Q: Which surface of the target does this minibinder cover? The target is a DUF1440 domain-containing protein from Mucilaginibacter.

Target: MKTKEILAGGITGTTFMTLFSYLISLADGENFSEPERLGQLAGRLIPKLDKQQSQALGWLGHYGVGLLFALVYVELWRRGKLKPDLKTNLWLGGLSGLLAVVVWKATFKMHPLPPSLSFNKYYLQLVPAHLVFAVFAGIGYQILKRTNHVTDHQ

Starting binder, 68 residues: MDIYKYINANASEEIYDLYKQYQYIRYLRLKAENPGLKGIDLLIAFYRSQTPESAKEAIEFIEEKLAQ

In silico complex, binder last:
């Protein structure tokens, strides 16, 4: 039950977050896709990875991190500390976005070959992207809870 | 010359691909010279083996390939 909630929240949240960053990338004319940038960093770090392997790792890592965020959110919701409502999820998304800015700034600073990227624009879009993540993670969680409730009564 | 400045200043997929090709050659050489070294330990050793001379050789390799 908890695993399915984490998967529903994490996959839904990550997918819509990625869609948001893709739309920002189209509007700005620069690639701000988190999974693609993560894959680029992996390929630049590990000599034996080709482009396809690097991108596969980027996408796996992106969804893996999304599932980790969802694990934390689901734990907070299940423990009754926070409600999975819009106001709470915007708060969670904002905090998650600020954390993401810190992590990505540290990652680019530590990496031996960071990309040429408009970093300030990238960081600015990370916060609303995580608002999208948190809102849709909450929707995915709540849809699955309704489904599990129906299934349990079946 | 700073290899990181060189690569980022040119910001080209071809330049990056050539650099990665050279680095993979160096990685394979290190692996062959140290057959018991695997995984993370090999990757760490690969970066520890990077010197100002290996950076210069990487730039020379890239420029030679571009001239062809």
């Amino acid at each position: 039950m908890k695993t399915k909630e984490i998967l529903a929240g994490g996959i839904t949240g990550t997918t819509f977050m990625t869609l948001f960053s893709y739309l920002i990338s189209l509007a700005d004319g620069e690639n701000f896709s988190e999974p693609e940038r993560l894959g680029q960093l992996a390929g630049r770090l590990i000599p034996k990875l080709d482009k396809q392997q690097s991108q596969a790792l980027g996408w796996l890592g992106h969804y893996g991190v999304g599932l980790l965020f969802a694990l934390v959110y689901v734990e907070l919701w299940r423990r009754g500390k926070l409600k999975p409502d819009l106001k709470t999820n915007l708060w969670l998304g904002g905090l998650s976005g600020l954390l993401a800015v810190v992590v990505w700034k540290a990652t680019f600073k530590m990496h031996p070959l960071p990309p040429s990227l408009s970093f300030n624009k990238y960081y600015l879009q990370l916060v609303p992207a995580h608002l999208v993540f948190a809102v849709f993670a909450g929707i995915g969680y709540q849809i699955l809870k309704r489904t599990n409730h129906v299934t349990d009564h079946q | 010359m700073d290899i990181y400045k060189y690569i980022n200043a040119n910001a080209s997929e071809e330049i990056y691909d050539l650099y990665k090709q050279y680095q993979y050659i160096r990685y394979l050489r290190l692996k062959a010279e140290n057959p018991g070294l695997k995984g993370i330990d090999l990757l760490i050793a690969f970066y520890r083996s990077q010197t100002p001379e290996s950076a210069k050789e990487a730039i020379e390799f890239i420029e030679e390939k571009l001239a062809q």

A: It covers the end of a target helix and the following loop, around Gly43 to Leu49, plus another loop around Pro112 and Leu113. All structures and outcomes here are computed, with no experiments behind them. Replacements are always in the binder, and the partners they touch are the target's.

Q: The first candidate changes lysine 20 to valine and tyrosine 24 to tryptophan. Lys20 hydrogen-bonds to the backbone of Gly43, Ile46, Pro47 and Leu49, while Tyr24 rests against Pro47 and Lys48. Is predicted binding better or worse?

A: Far worse, with no reliable bound arrangement. Valine cannot supply lysine's side-chain hydrogen bonds, a likely cost, though tryptophan may contribute.

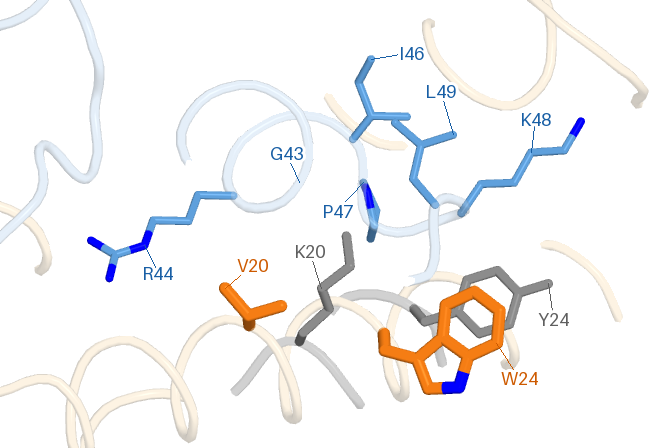
Lysine 20 to valine and tyrosine 24 to tryptophan near target Gly43, Pro47 and Lys48, with old side chains gray, new ones orange and target residues blue. Here and below, any dashes link polar atoms that lie close in one sampled model; the text goes by what most predictions agree on, which may be fewer bonds.

Q: How do tyrosine 4 to leucine and phenylalanine 46 to valine affect complex formation? Tyr4 lies against Pro112 and Leu113, and Phe46 against Pro47.

A: It is predicted to be strongly disfavoured, and the binder's placement becomes uncertain. Aromatic faces suit proline rings, so smaller aliphatic groups may cover them poorly.

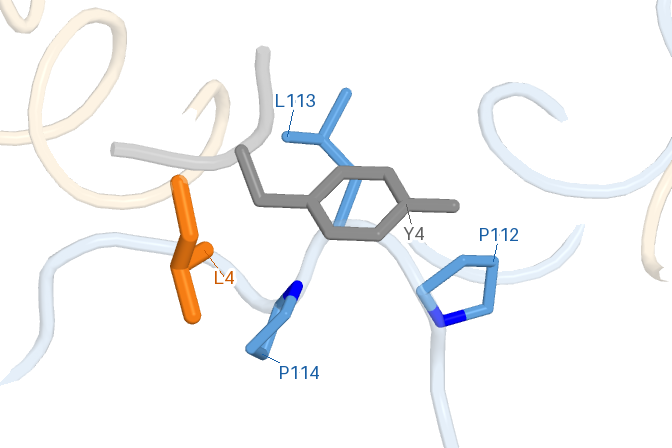
Tyrosine 4 to leucine beside target Pro112, Leu113 and Pro114.

Q: Do asparagine 8 to aspartate and leucine 30 to phenylalanine gain or lose predicted affinity? Asn8 grazes Pro114, and Leu30 has no lasting partner.

A: The candidate loses predicted affinity and has no dependable docking. Such sparse starting contacts do not explain why.

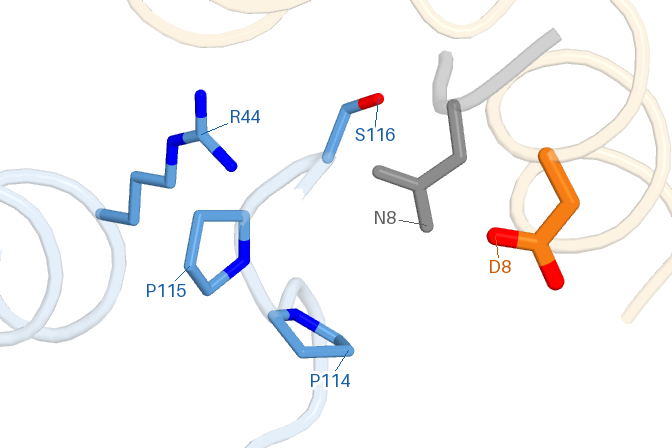
Asparagine 8 to aspartate near target Arg44, Pro114 and Ser116.

Q: Would glutamine 23 to isoleucine and leucine 43 to valine improve the current lead? Gln23 brushes Pro47, while binder Leu43 sits against Ile46 and Pro47.

A: No, a predicted setback, without a trustworthy complex. Valine may fall short of that hydrophobic patch, and both newcomers are beta-branched, which helices tend to dislike.

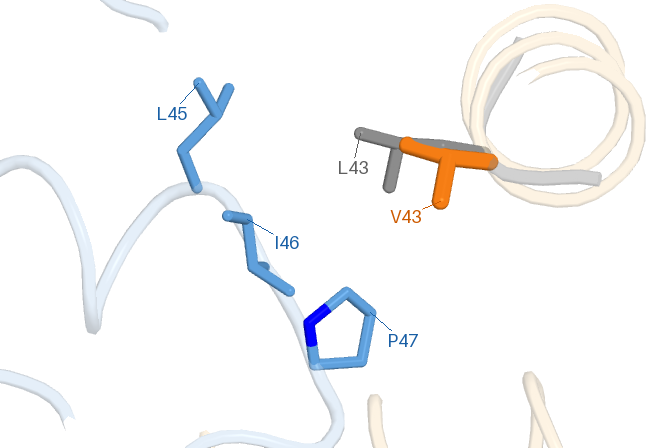
Leucine 43 to valine, overlaid on the earlier design's pose, by target Leu45, Ile46 and Pro47.

Q: What's the verdict on glutamine 23 to methionine with phenylalanine 46 to tyrosine? Both old residues meet Pro47, glutamine only faintly.

A: Favourable: predicted binding improves, and both replacements enter the current lead. Met23 now settles against Pro47, and Tyr46 keeps the ring contact there. Flexible, nonpolar methionine plausibly fits proline better, although either replacement could drive the gain.

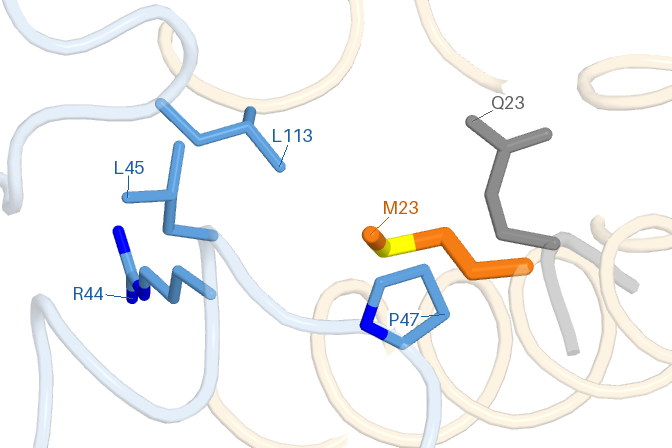
Glutamine 23 to methionine near target Arg44, Leu45, Pro47 and Leu113.

Q: Is tyrosine 4 to isoleucine with tyrosine 46 to isoleucine better, worse or the same? Tyr4 covers Pro112 and Leu113, and Tyr46 covers Pro47.

A: Much worse in the prediction, with no settled placement. Removing both rings again may leave the prolines without broad surfaces to lean on.

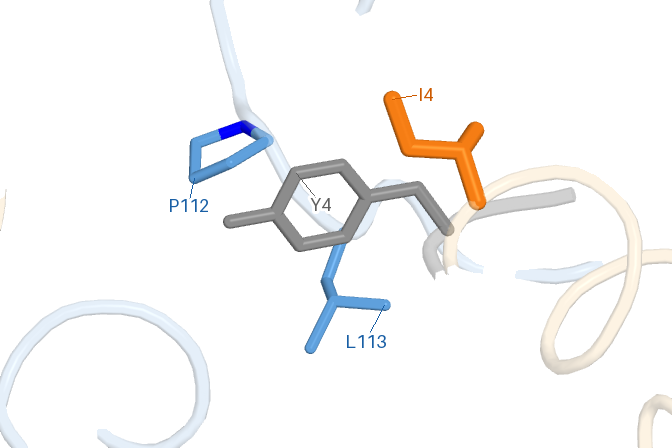
Tyrosine 4 to isoleucine, overlaid on the earlier design's pose, beside target Pro112 and Leu113.

Q: I'm considering tyrosine 24 to lysine with leucine 28 to alanine. Tyr24 now rests on Lys48, and Leu28 makes no consistent contact. Does expected binding rise or drop?

A: Expected binding rises, so this becomes the current lead. Lys24 only skims Pro47 through Asp50, and Ala28 still lacks a partner. Elsewhere, binder Asp17 gains a salt bridge to Lys51, while binder Tyr16 gains contact with Leu113 and loses its hydrogen bonds to the Gly43 and Arg44 backbone. The benefit may therefore be indirect, through a shift in fit.

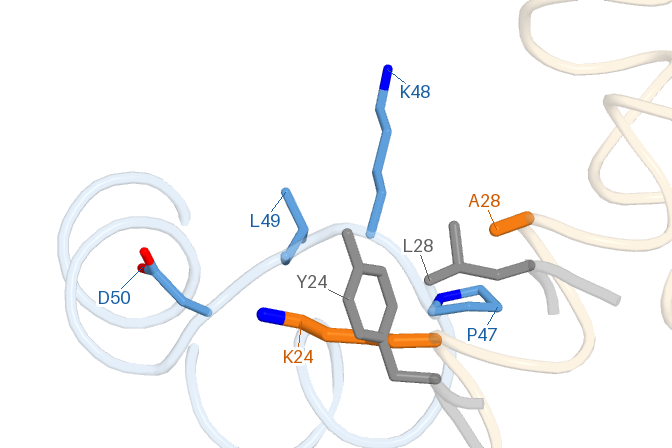
Tyrosine 24 to lysine and leucine 28 to alanine, with target Pro47 through Asp50.

Q: What happens to complex formation with methionine 23 to arginine and tyrosine 46 to phenylalanine? Both currently press against Pro47.

A: It is predicted to be heavily disfavoured, and no clear binding mode emerges. Arginine's charge probably suits this nonpolar contact poorly, and the lost hydroxyl may also matter.

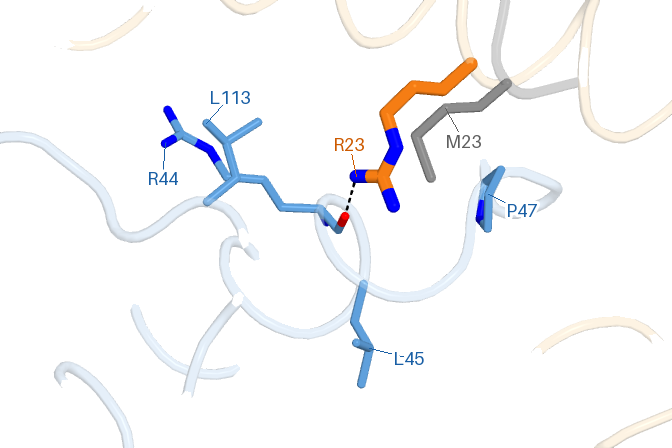
Methionine 23 to arginine near target Arg44, Leu45 and Pro47.

Q: Is modelled affinity gained or lost with tyrosine 16 to phenylalanine and tyrosine 46 to phenylalanine? Tyr16 touches Arg44 and Leu113, and Tyr46 touches Pro47.

A: Modelled affinity falls sharply. Yet both rings keep their partners, and binder Lys20 adds packing against Pro47. At least one hydroxyl seems valuable, for reasons the contacts do not reveal.

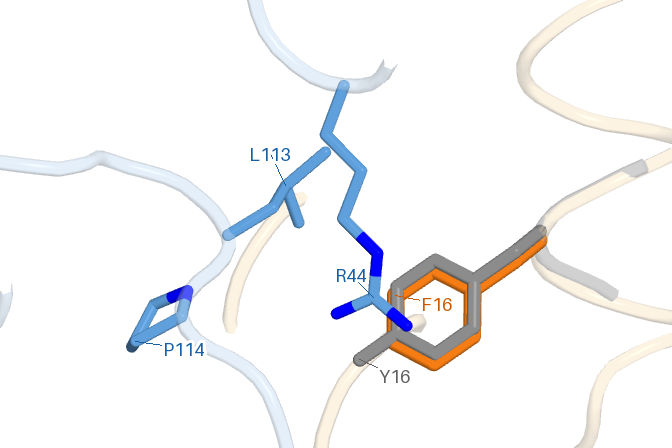
Tyrosine 16 to phenylalanine beside target Arg44, Leu113 and Pro114.

Q: Would asparagine 8 to isoleucine and lysine 24 to tyrosine be an improvement? In the current lead, Asn8 hydrogen-bonds to the Pro112 backbone, and Lys24 skims Pro47 through Asp50.

A: No, a large predicted setback. Ile8 merely grazes Pro112, Tyr24 returns to Lys48, and binder Asp17 loses its bridge to Lys51. Giving up those polar interactions may outweigh the restored packing.

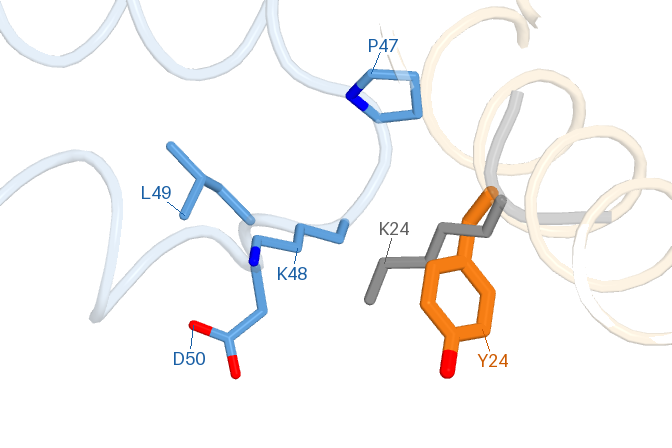
Lysine 24 to tyrosine beside target Pro47 through Asp50.

Q: What's the verdict on lysine 20 to leucine with methionine 23 to lysine? Lys20 bonds to the backbone of Gly43, Ile46, Pro47 and Leu49, and Met23 covers Pro47.

A: Very unfavourable, with much weaker predicted binding and no credible docking. A lysine one helical turn away apparently cannot substitute for Lys20, and it also sacrifices methionine's nonpolar surface.

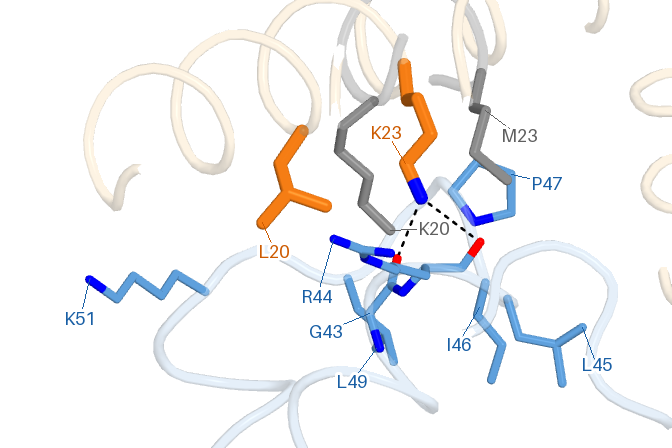
Lysine 20 to leucine and methionine 23 to lysine near target Gly43, Ile46, Pro47 and Leu49.

Q: Is asparagine 8 to tryptophan with tyrosine 46 to isoleucine better, worse or the same? Asn8 bonds to the Pro112 backbone, and Tyr46 meets Pro47.

A: Far worse, as computed, and the bound geometry is uncertain. Losing the small amide, the aromatic ring or both could account for it.

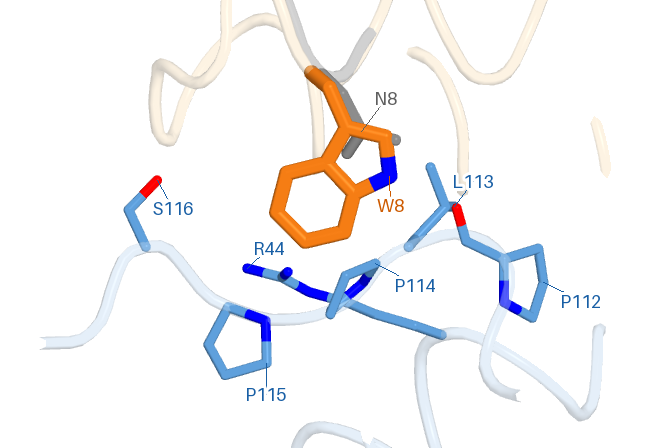
Asparagine 8 to tryptophan, overlaid on the earlier design's pose, near target Arg44 and Pro112 through Ser116.

Q: Suppose I order tyrosine 16 to histidine with tyrosine 27 to tryptophan. Tyr16 contacts Arg44 and Leu113, and Tyr27 contacts Pro47 and Lys48. Is predicted binding better or worse?

A: Better; predicted binding improves, and both join the current lead. The new rings keep the same partners, although binder Asp17 loses its bridge to Lys51, so that bridge appears dispensable. Histidine may fit more neatly, or tryptophan may cover the loop more fully.

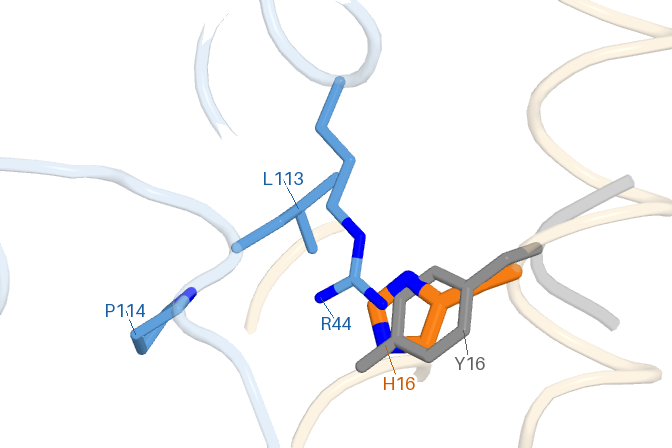
Tyrosine 16 to histidine beside target Arg44, Leu113 and Pro114.

Q: How does complex formation respond to asparagine 8 to phenylalanine and histidine 16 to glutamate? Asn8 bonds to the Pro112 backbone, and His16 lies against Arg44 and Leu113.

A: It is predicted to be strongly disfavoured, with no well-defined arrangement. Glutamate might seem a natural partner for arginine, but the candidate gives up a ring at 16 and a hydrogen-bonding amide at 8, probably a greater cost.

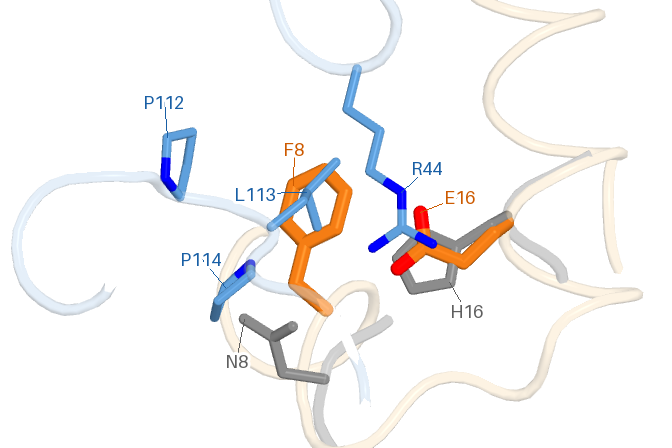
Asparagine 8 to phenylalanine and histidine 16 to glutamate, overlaid on the earlier design's pose, near target Arg44, Pro112 and Leu113.

Q: Do glutamate 13 to aspartate and histidine 16 to tyrosine gain or lose expected affinity? Glu13 lightly touches Gln40 and Arg44, and His16 meets Arg44 and Leu113.

A: They lose expected affinity. Asp13 holds no regular contact, while Tyr16 keeps histidine's partners. The shorter acid may lack reach, or histidine may simply fit better.

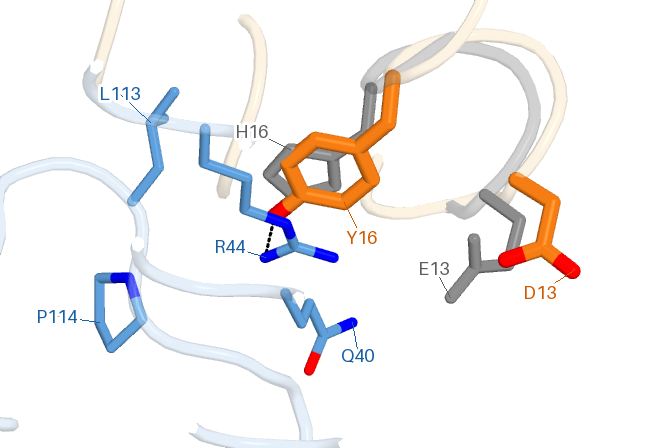
Histidine 16 to tyrosine and glutamate 13 to aspartate near target Gln40, Arg44 and Leu113.

Q: Would tyrosine 4 to leucine with methionine 23 to valine improve the current lead? Tyr4 rests on Pro112 and Leu113, and Met23 on Pro47.

A: No, a major predicted setback, and the binder cannot be placed reliably. Smaller side chains probably thin the packing on one or both target loops.

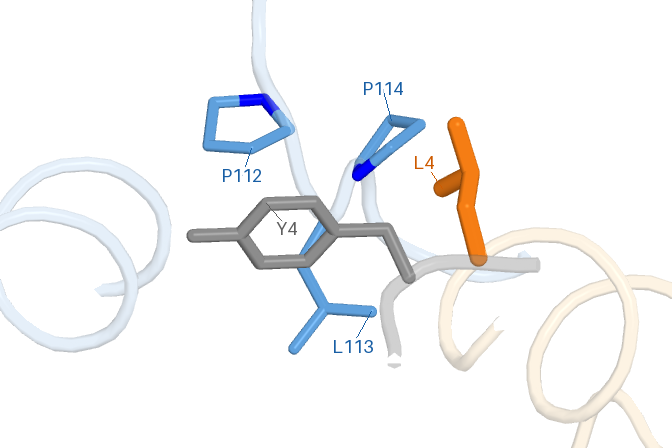
Tyrosine 4 to leucine near target Pro112, Leu113 and Pro114.

Q: What's the verdict on histidine 16 to tyrosine with lysine 20 to tyrosine? His16 touches Arg44 and Leu113, and Lys20 bonds to the backbone of Gly43, Ile46, Pro47 and Leu49.

A: Unfavourable, with far weaker predicted binding and no convincing complex. Earlier leads accommodate Tyr16, so suspicion falls on position 20, where a hydroxyl is unlikely to engage the backbone as lysine's ammonium group does.

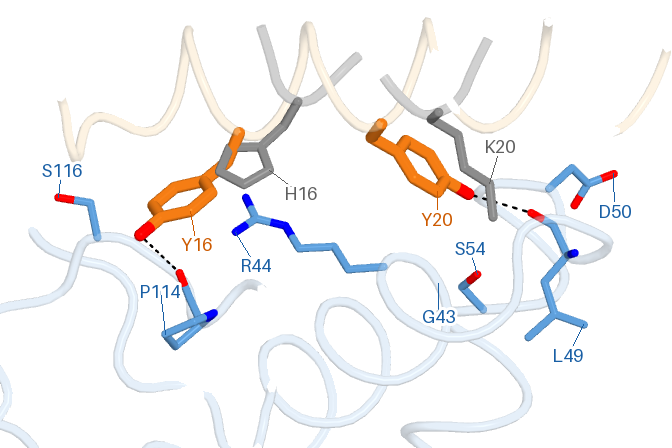
Lysine 20 to tyrosine and histidine 16 to tyrosine near target Gly43, Arg44 and Leu49.

Q: Which design comes out best overall?

A: The one carrying His16, Met23, Lys24, Trp27, Ala28 and Tyr46. It is predicted to bind far better than the start, with a confidently modelled interface.

Final binder: MDIYKYINANASEEIHDLYKQYMKIRWARLKAENPGLKGIDLLIAYYRSQTPESAKEAIEFIEEKLAQ

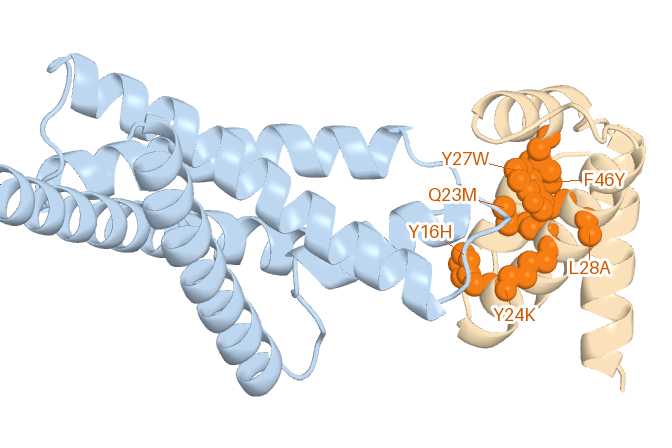
The whole final complex, with the target pale blue, the binder pale orange and side chains that differ from the start as orange spheres.

Q: What does this target want from a binder?

A: The predictions favour a lysine at binder position 20, bonding to the backbone where the target's helix turns into a loop. Around target Pro47 they favour aromatic and roomy nonpolar side chains, supplied by binder Met23, Trp27, Leu43 and Tyr46. Nearby, binder Tyr47 both touches Leu45 and hydrogen-bonds to its backbone.

On the other loop, binder Tyr4, Ile7, His16 and Tyr19 gather around target Leu113, with His16 also reaching Arg44. Binder Asn8 bonds to the Pro112 backbone, and the backbone of binder Ala11 bonds to Ser116.

The predictions argue against replacing Lys20, trading the rings at 4 and 46 for aliphatic groups, placing charged or beta-branched residues at 23, and putting bulky or acidic ones at 8. Candidates returning Tyr46 to phenylalanine also fare badly. Since every candidate pairs two replacements, each preference at a single position remains an inference.